The target is the chemotaxis protein CheB from Algiphilus.

Target sequence: MMHPEAAARALVIVGSSGAYAALADLLPQLAAPGDVAVILLLHLPERGMPEGFSSLDRLCAIPVGEAAERAPARGGMLHVAPPGYHLLVERDGCFSYSLHDRERYVRPAADVLLDSAADCWGPHLCACILSGANDDGAQGMRAVRDRGGFSLAQTPAEAQFPRMPRAAIDAGGVQQVATMQELRRELNQWMS

Starting minibinder sequence: MTREELIERFAKALAEFIRENKKPVTSKQLEQLIEVLLEFVDNGEDLEAFLEMLEDYREYHLD

Modelled complex:
């Protein structure tokens, strides 16, 4: 049963190397209505996001907060996955954390988030995979698509590091490949 | 294997990739690839994954 404060729909955005720069055009114009929770996983080294939430909060058009354990994925805001844990979405739309590699999941943080979000929101999920240097997210994007969600990737030709979007495309998990400018249009249209 | 030994292995692979490349790698591109190299080492990624990343990077940015 969905938590009463959890959003009916969700947008999940994942990326790593080069993704912060790719988001600079999207976040200022991100228009999430009250029934859409936006969840962001950026798997970056410390130097890639030097001010943490402060950078994102200044850049983003909607409120930004940490995806806190046991909190519902509330609509109309950006929930940022914390470092140090794998972020999951439970079937009631609340966040949970998984311990590192010993408990359940081998390193692919984006795969874990996407798979759990796909179980929670099914056809009401949109997922977008951006620049990154490894293949994390490829299986998760497949799960999103298989459960009826809408799946997009930044075009590898634009991505600073094309491996991450390319791996998702090659795994068959991506329905639409787009530049960041096109993604801004498509994501806001999907949320509207 | 120590962190330094892993860096040396990945750096050798990067150096070979650069030598085999049709176009020279710019200083900016090299800095970006070194940052990713360090990320791979620190995250425990294996060399095969790094080589796959380099091949995708070449296809889209170095050809």

None of these binders has been made or assayed, so all structures and effects on binding are predictions.

## Candidate 1

The binder receives Glu39Leu in helix 2 and Glu59Asp in helix 3. Glu39 hydrogen-bonds to target Ser17 and rests against Pro45, while Glu59 forms a salt bridge with target Arg166. Predicted affinity decreases sharply, and the starting sequence remains the working design. No reliable bound arrangement emerges. Leucine cannot hydrogen-bond through its side chain and aspartate has a shorter reach than glutamate, so either could be responsible.

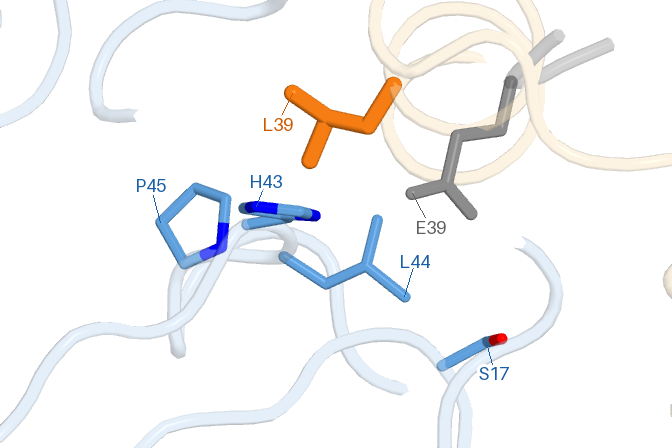
Glu39Leu near target Ser17, His43, Leu44 and Pro45, with the old side chain gray, the new one orange and the target's residues blue. These views use one predicted model apiece and draw its polar contacts as dashes; the description keeps to bonds found in a majority of the models.

## Candidate 2

Glu45Ile changes a binder loop residue that hydrogen-bonds to target Asn134, and Glu52Tyr replaces a helix 3 salt-bridge partner of target Arg163. The candidate comes out far behind in the prediction, with its position on the target uncertain. Losing the loop's hydrogen bond may matter, as may the bulk of a ring at position 52.

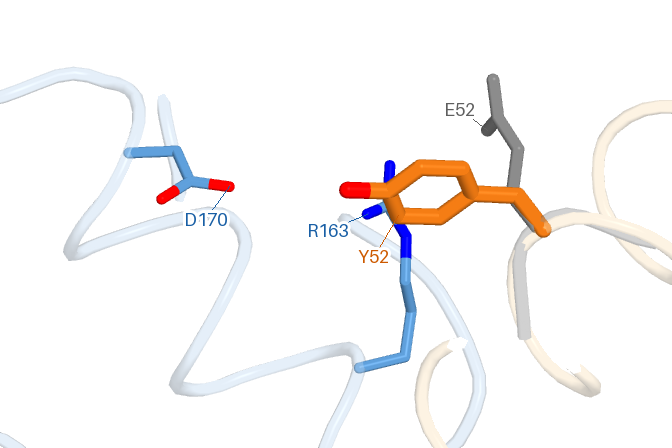
Glu52Tyr, overlaid on the working design's pose, beside target Arg163 and Asp170.

## Candidate 3

Glu39Tyr alters the binder's contact with target Ser17 and Pro45. It is paired with Asp56Lys in helix 3, where the aspartate lies against target Arg163 in a salt bridge. This is a much poorer predicted binder, with no dependable placement. Lysine would bring a positive charge up to the arginine, and tyrosine may be too large for the site beside Ser17.

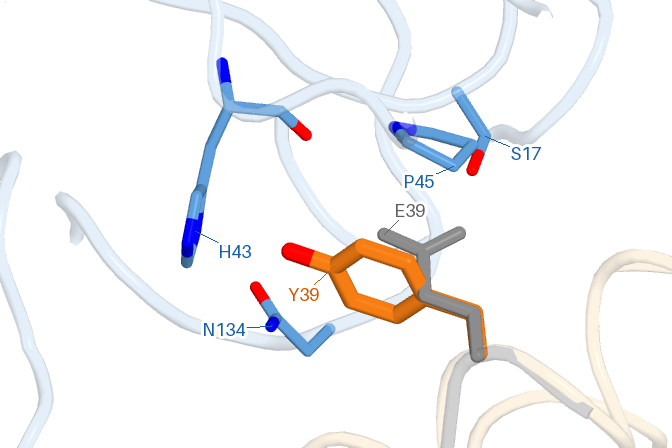
Glu39Tyr, overlaid on the working design's pose, near target Ser17, His43, Pro45 and Asn134.

## Candidate 4

Glu45Arg changes the loop residue bonded to target Asn134, and Tyr57Trp enlarges a helix 3 ring that rests on target Phe161. The pair is predicted to be harmful, and the complex is poorly defined. Arginine reverses the charge near target Arg107, while tryptophan may not fit where tyrosine does.

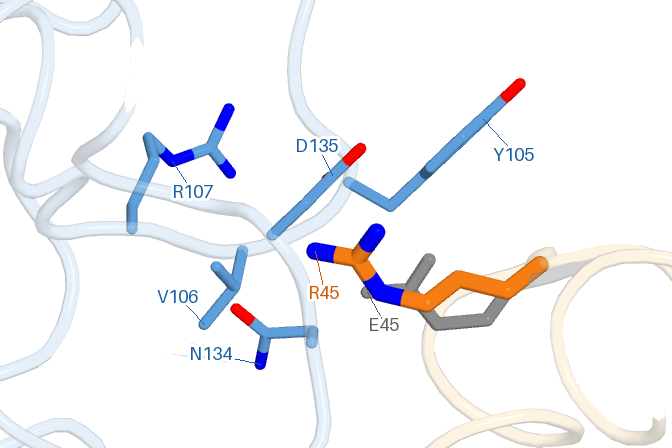
Glu45Arg among target Tyr105, Val106, Arg107, Asn134 and Asp135.

## Candidate 5

Ile34Lys and Asn43Asp both fall in binder helix 2, at residues with no consistent target contact. Predicted affinity falls steeply, and no trustworthy bound structure is obtained. The contacts do not explain this, although replacing a hydrophobic isoleucine with a charged residue could unsettle the binder's own fold.

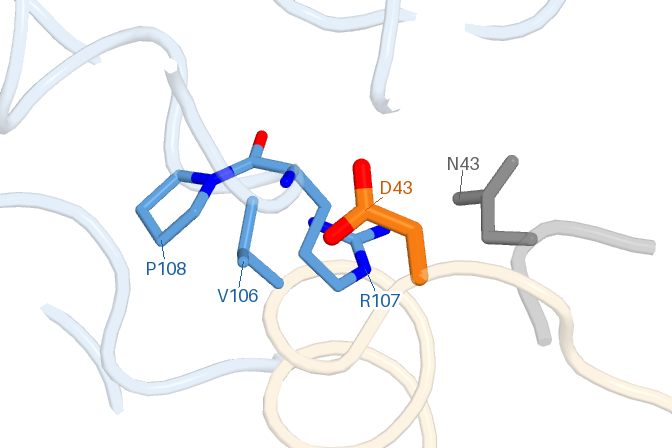
Asn43Asp, overlaid on the working design's pose, near target Val106, Arg107 and Pro108.

## Candidate 6

Phe40Arg replaces a helix 2 ring that lies against target Ala133 and Asn134, and Glu59Gln neutralizes the acid paired with target Arg166. Together they are predicted to be very harmful. The binder finds no clear position, plausibly because a flexible, charged arginine substitutes poorly for a flat hydrophobic face and glutamine cannot form a salt bridge.

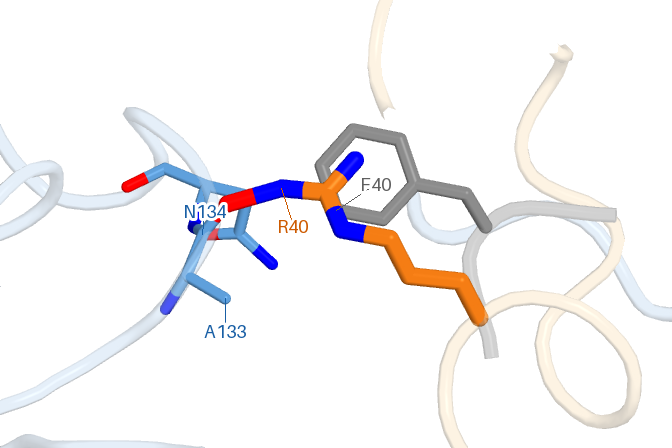
Phe40Arg beside target Ala133 and Asn134.

## Candidate 7

The mutations are Glu35Leu and Tyr60Asp. Glu35, in helix 2, only grazes target Arg47, whereas Tyr60, in helix 3, covers target Pro156, Ala157 and Pro162 and hydrogen-bonds to Arg166. The candidate comes out behind in the prediction, and its contacts cannot be assigned reliably. The lost ring is the likelier cause, since a small acid offers little to a patch of proline and alanine.

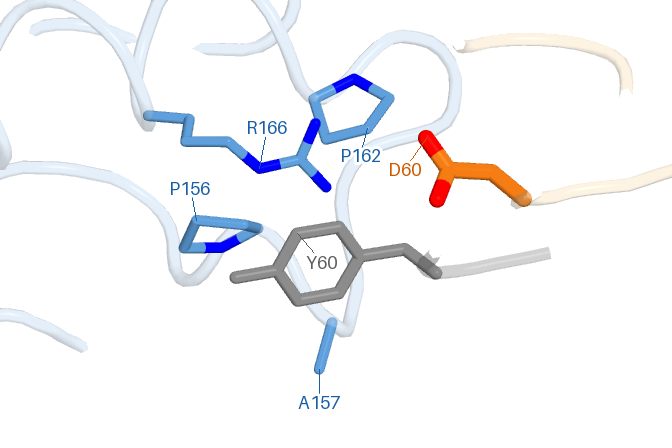
Tyr60Asp facing target Pro156, Ala157, Pro162 and Arg166.

## Candidate 8

Leu33Ile reshapes a helix 2 residue that just brushes target Phe161, and Asp56Lys reverses the charge paired with target Arg163. Predicted affinity decreases greatly, leaving the binding geometry unresolved. Asp56Lys has now appeared in two heavy losses with different partners, which suggests repulsion from the target's arginines.

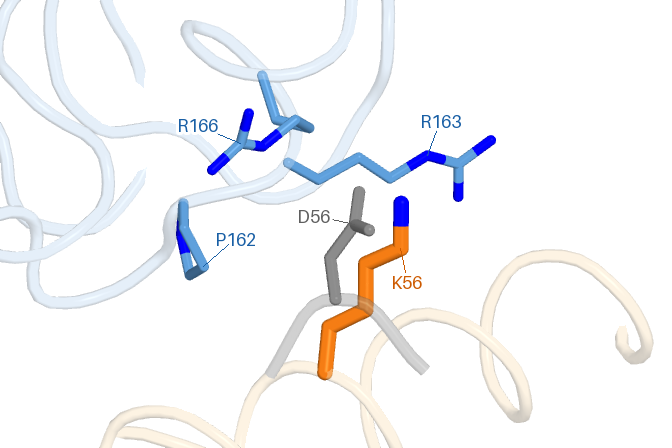
Asp56Lys near target Pro162, Arg163 and Arg166.

## Candidate 9

In binder helix 3, Met53Phe replaces a side chain nestled against target Ala133 and Phe161, and Glu59Lys changes the salt-bridge partner of target Arg166. The result is a poorer predicted binder without a convincing bound structure. A rigid ring may crowd the space that methionine occupies, and lysine would be expected to repel Arg166.

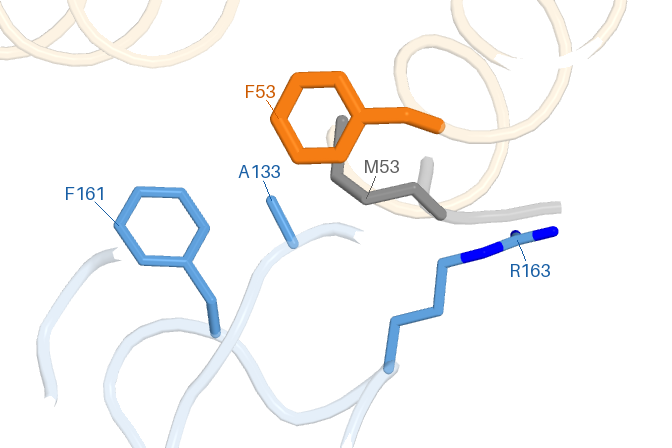
Met53Phe among target Ala133, Phe161 and Arg163.

## Candidate 10

Asn43Glu changes a binder residue with no regular target contact, and Tyr60Gln replaces the ring covering target Pro156, Ala157 and Pro162. The prediction puts this candidate far behind and cannot place it securely. Glutamine can hydrogen-bond but lacks the broad surface that proline rings favor. An acid at position 43, also present in candidate 5, may contribute.

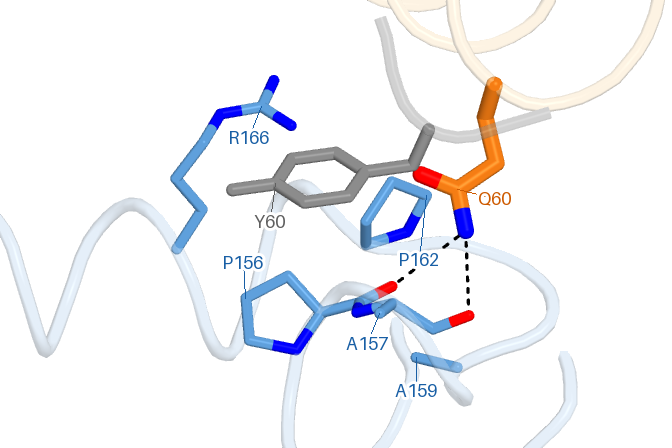
Tyr60Gln near target Pro156, Ala157, Ala159, Pro162 and Arg166.

## Candidate 11

Leu38Glu alters a helix 2 residue that makes no lasting target contact, and Asp56Trp replaces the acid paired with target Arg163. Predicted affinity decreases, and the mode of binding is unclear. Tryptophan gives up the salt bridge and adds bulk, while losing the leucine could weaken the binder's internal packing.

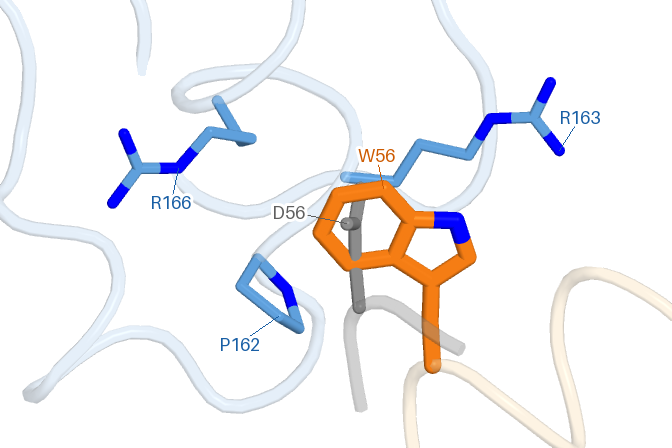
Asp56Trp beside target Pro162, Arg163 and Arg166.

## Candidate 12

Gln32Glu acts in helix 2, where the glutamine hydrogen-bonds to target Gln160 and leans on Phe161. Tyr60Phe removes the hydroxyl from the binder ring that contacts target Pro156, Ala157, Pro162 and Arg166. The pair is predicted to be harmless but gives no clear gain, so the working design is unchanged.

Glu32 retains both interactions and also lies against Gln160. Phe60 still covers the prolines and alanine but loses the hydrogen bond to Arg166. Alongside the aspartate and glutamine variants, this suggests that the ring matters more than its hydroxyl.

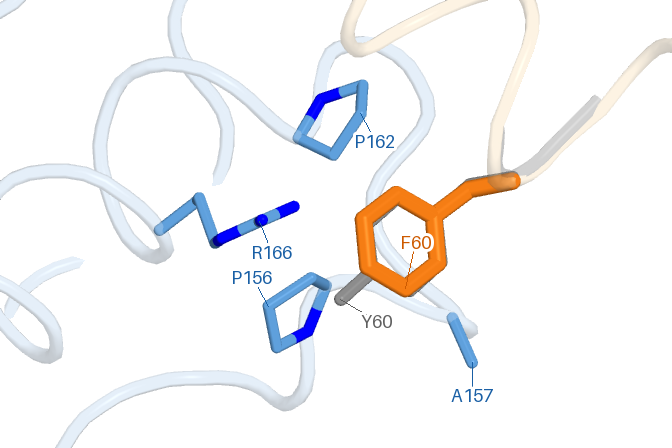
Tyr60Phe against target Pro156, Ala157, Pro162 and Arg166.

## Candidate 13

Val36Phe in helix 2 and Met53Tyr in helix 3 change two binder residues that both touch target Ala133 and Phe161. The combination is predicted to be strongly harmful and yields no credible complex. Two added rings probably overfill this shared space.

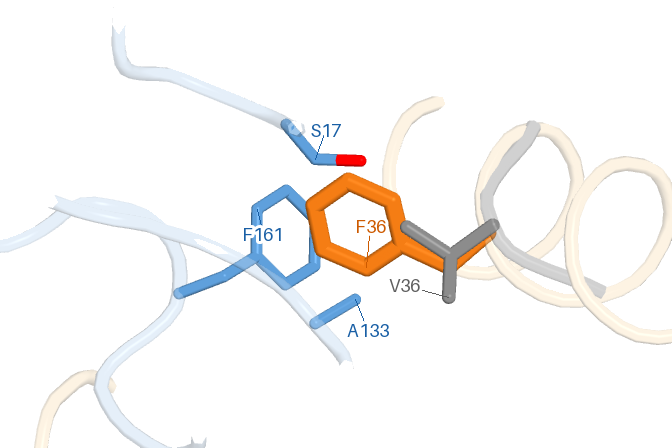
Val36Phe, overlaid on the working design's pose, near target Ser17, Ala133 and Phe161.

## Candidate 14

Leu33Ile is now combined with Met53Ser. Binder Leu33 makes only glancing contact with target Phe161, while Met53 sits against Ala133 and Phe161. Predicted affinity increases greatly, and this candidate becomes the working design.

Ile33 settles onto Phe161. Ser53 leaves that ring, hydrogen-bonds to the backbone of target Ala133 and contacts Arg163. A small polar residue may let the helix seat closely while satisfying a backbone group, consistent with the losses when position 53 carries a ring. Neither mutation is tested alone, so the credit cannot be divided, but Asp56Lys now looks more clearly the problem in candidate 8.

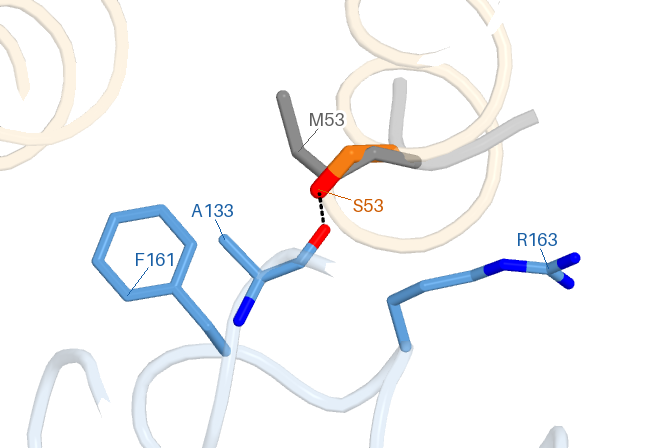
Met53Ser among target Ala133, Phe161 and Arg163.

## Candidate 15

Asn21Ala changes a binder loop residue with no persistent target contact, and Glu39Gln neutralizes the residue touching target Ser17 and Pro45. The candidate comes out ahead in the prediction, and both mutations enter the working design.

Gln39 preserves the hydrogen bond to Ser17 and the contact with Pro45, Ala21 still makes no regular contact, and binder Glu45 gains packing against target Asn134. Unlike leucine or tyrosine, glutamine keeps both the shape and the hydrogen-bonding ability of glutamate, so the site appears to need these more than charge. The contacts do not show which mutation brings the gain.

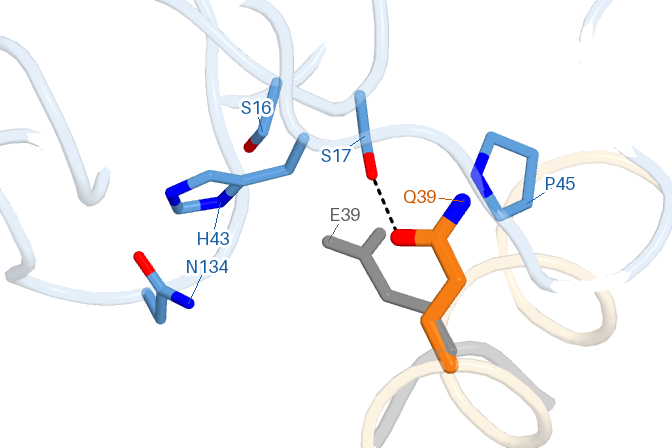
Glu39Gln near target Ser16, Ser17, His43, Pro45 and Asn134.

## Candidate 16

Gln32Ala shortens a binder residue that, in the working design, lies against target Gln160 and Phe161. Glu52Ala removes an acid paired with target Arg163. This is a better predicted binder, and both mutations are carried forward.

Ala32 keeps the Phe161 contact, while Ala52 only skims Arg163. The gain comes despite fewer contacts, perhaps because alanine favors helices and has no flexible side chain to immobilize on binding. The salt bridge at position 52 seems dispensable, so its loss alone is unlikely to explain candidate 2.

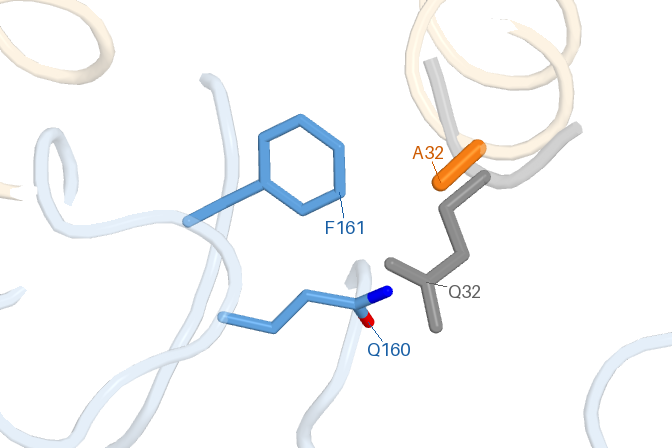
Gln32Ala beside target Gln160 and Phe161.

## Candidate 17

Ser27Ala in helix 2 and Ala49Asp in helix 3 change binder residues that do not consistently touch the target. Predicted affinity is essentially unchanged, and neither mutation is retained. The new side chains make no regular contact either, which probably explains the lack of effect.

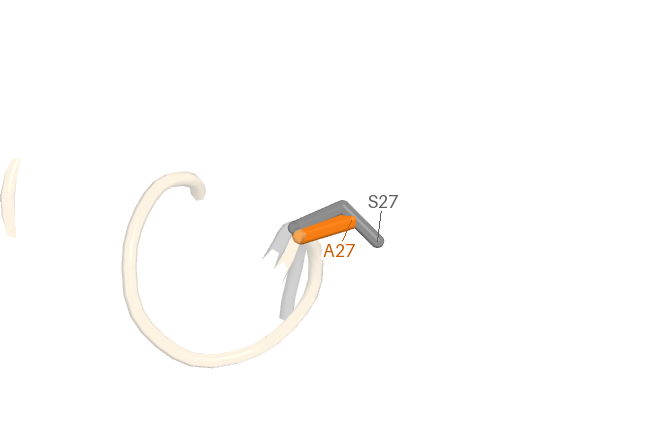
Ser27Ala, with no target residue close enough to be drawn.

## Candidate 18

Glu35Asp and Phe40Trp both lie in binder helix 2. Glu35 has no stable target contact in the working design, and Phe40 rests on target Ala133 and Asn134. The candidate falls far behind in the prediction and is set aside.

Trp40 touches the same two residues, and binder Asp35 and Glu31 both gain salt bridges to target Arg47. However, binder Gln39 and Glu45 lose their hydrogen bonds to target Ser17 and Asn134, and binder Asn43 loses a contact that the working design makes with target Val106. The larger ring, the pull toward Arg47, or both may shift the helix, and the new salt bridges do not appear to compensate.

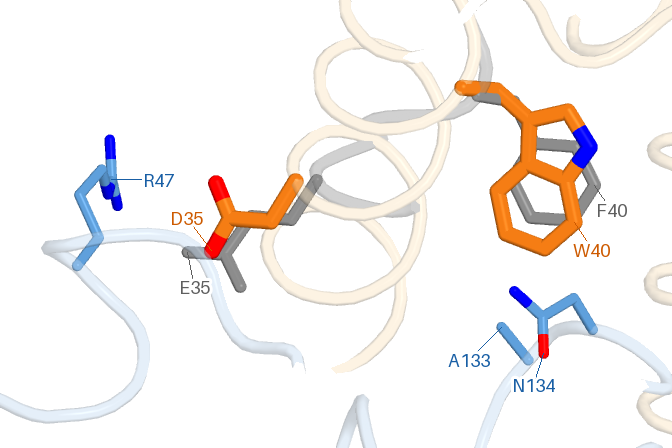
Phe40Trp and Glu35Asp with target Arg47, Ala133 and Asn134.

## Final design

Candidate 16 is the best design overall, carrying Asn21Ala, Gln32Ala, Leu33Ile, Glu39Gln, Glu52Ala and Met53Ser. It is a far better predicted binder than the starting design, and its interface is modelled with confidence.

Final sequence: MTREELIERFAKALAEFIREAKKPVTSKQLEAIIEVLLQFVDNGEDLEAFLASLEDYREYHLD

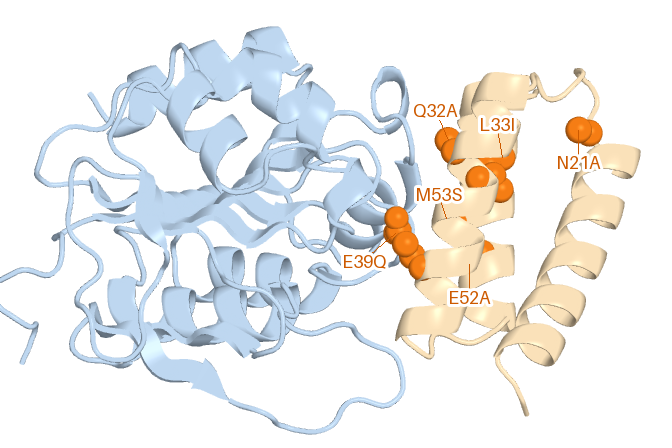
The final complex, with the target pale blue, the binder pale orange and side chains that differ from the start as orange spheres.

## What the target wants

Around target Phe161 and Ala133, the predictions favor compact nonpolar residues at binder positions 32, 33 and 36, with Tyr57 against Phe161 and a small hydrogen-bonding serine at 53 to reach the Ala133 backbone. They favor phenylalanine at 40 against target Ala133 and Asn134, and tyrosine or phenylalanine at 60 over target Pro156, Ala157 and Pro162.

The preferred polar contacts pair binder Gln39 with target Ser17, and binder Glu45 with target Asn134. Acids suit the target's arginines: binder Asp56 bridges Arg163 and Arg166, and Glu59 also engages Arg166, whereas alanine suffices at 52. Two unvaried binder residues add to the modelled interface, Asp46 pairing with target Arg104 and His61 bonding to the backbone of target Ala159 and Gln160.

The predictions disfavor positive charge at binder positions 45, 56 and 59, rings at 36, 39, 52 and 53, tryptophan at 40, 56 and 57, and loss of the ring at 40 or 60. Acids in place of Asn43, which touches target Val106 in the final design, and charges in place of Ile34 or Leu38 also accompany losses. Because every candidate changes two positions at once, each of these preferences remains an inference.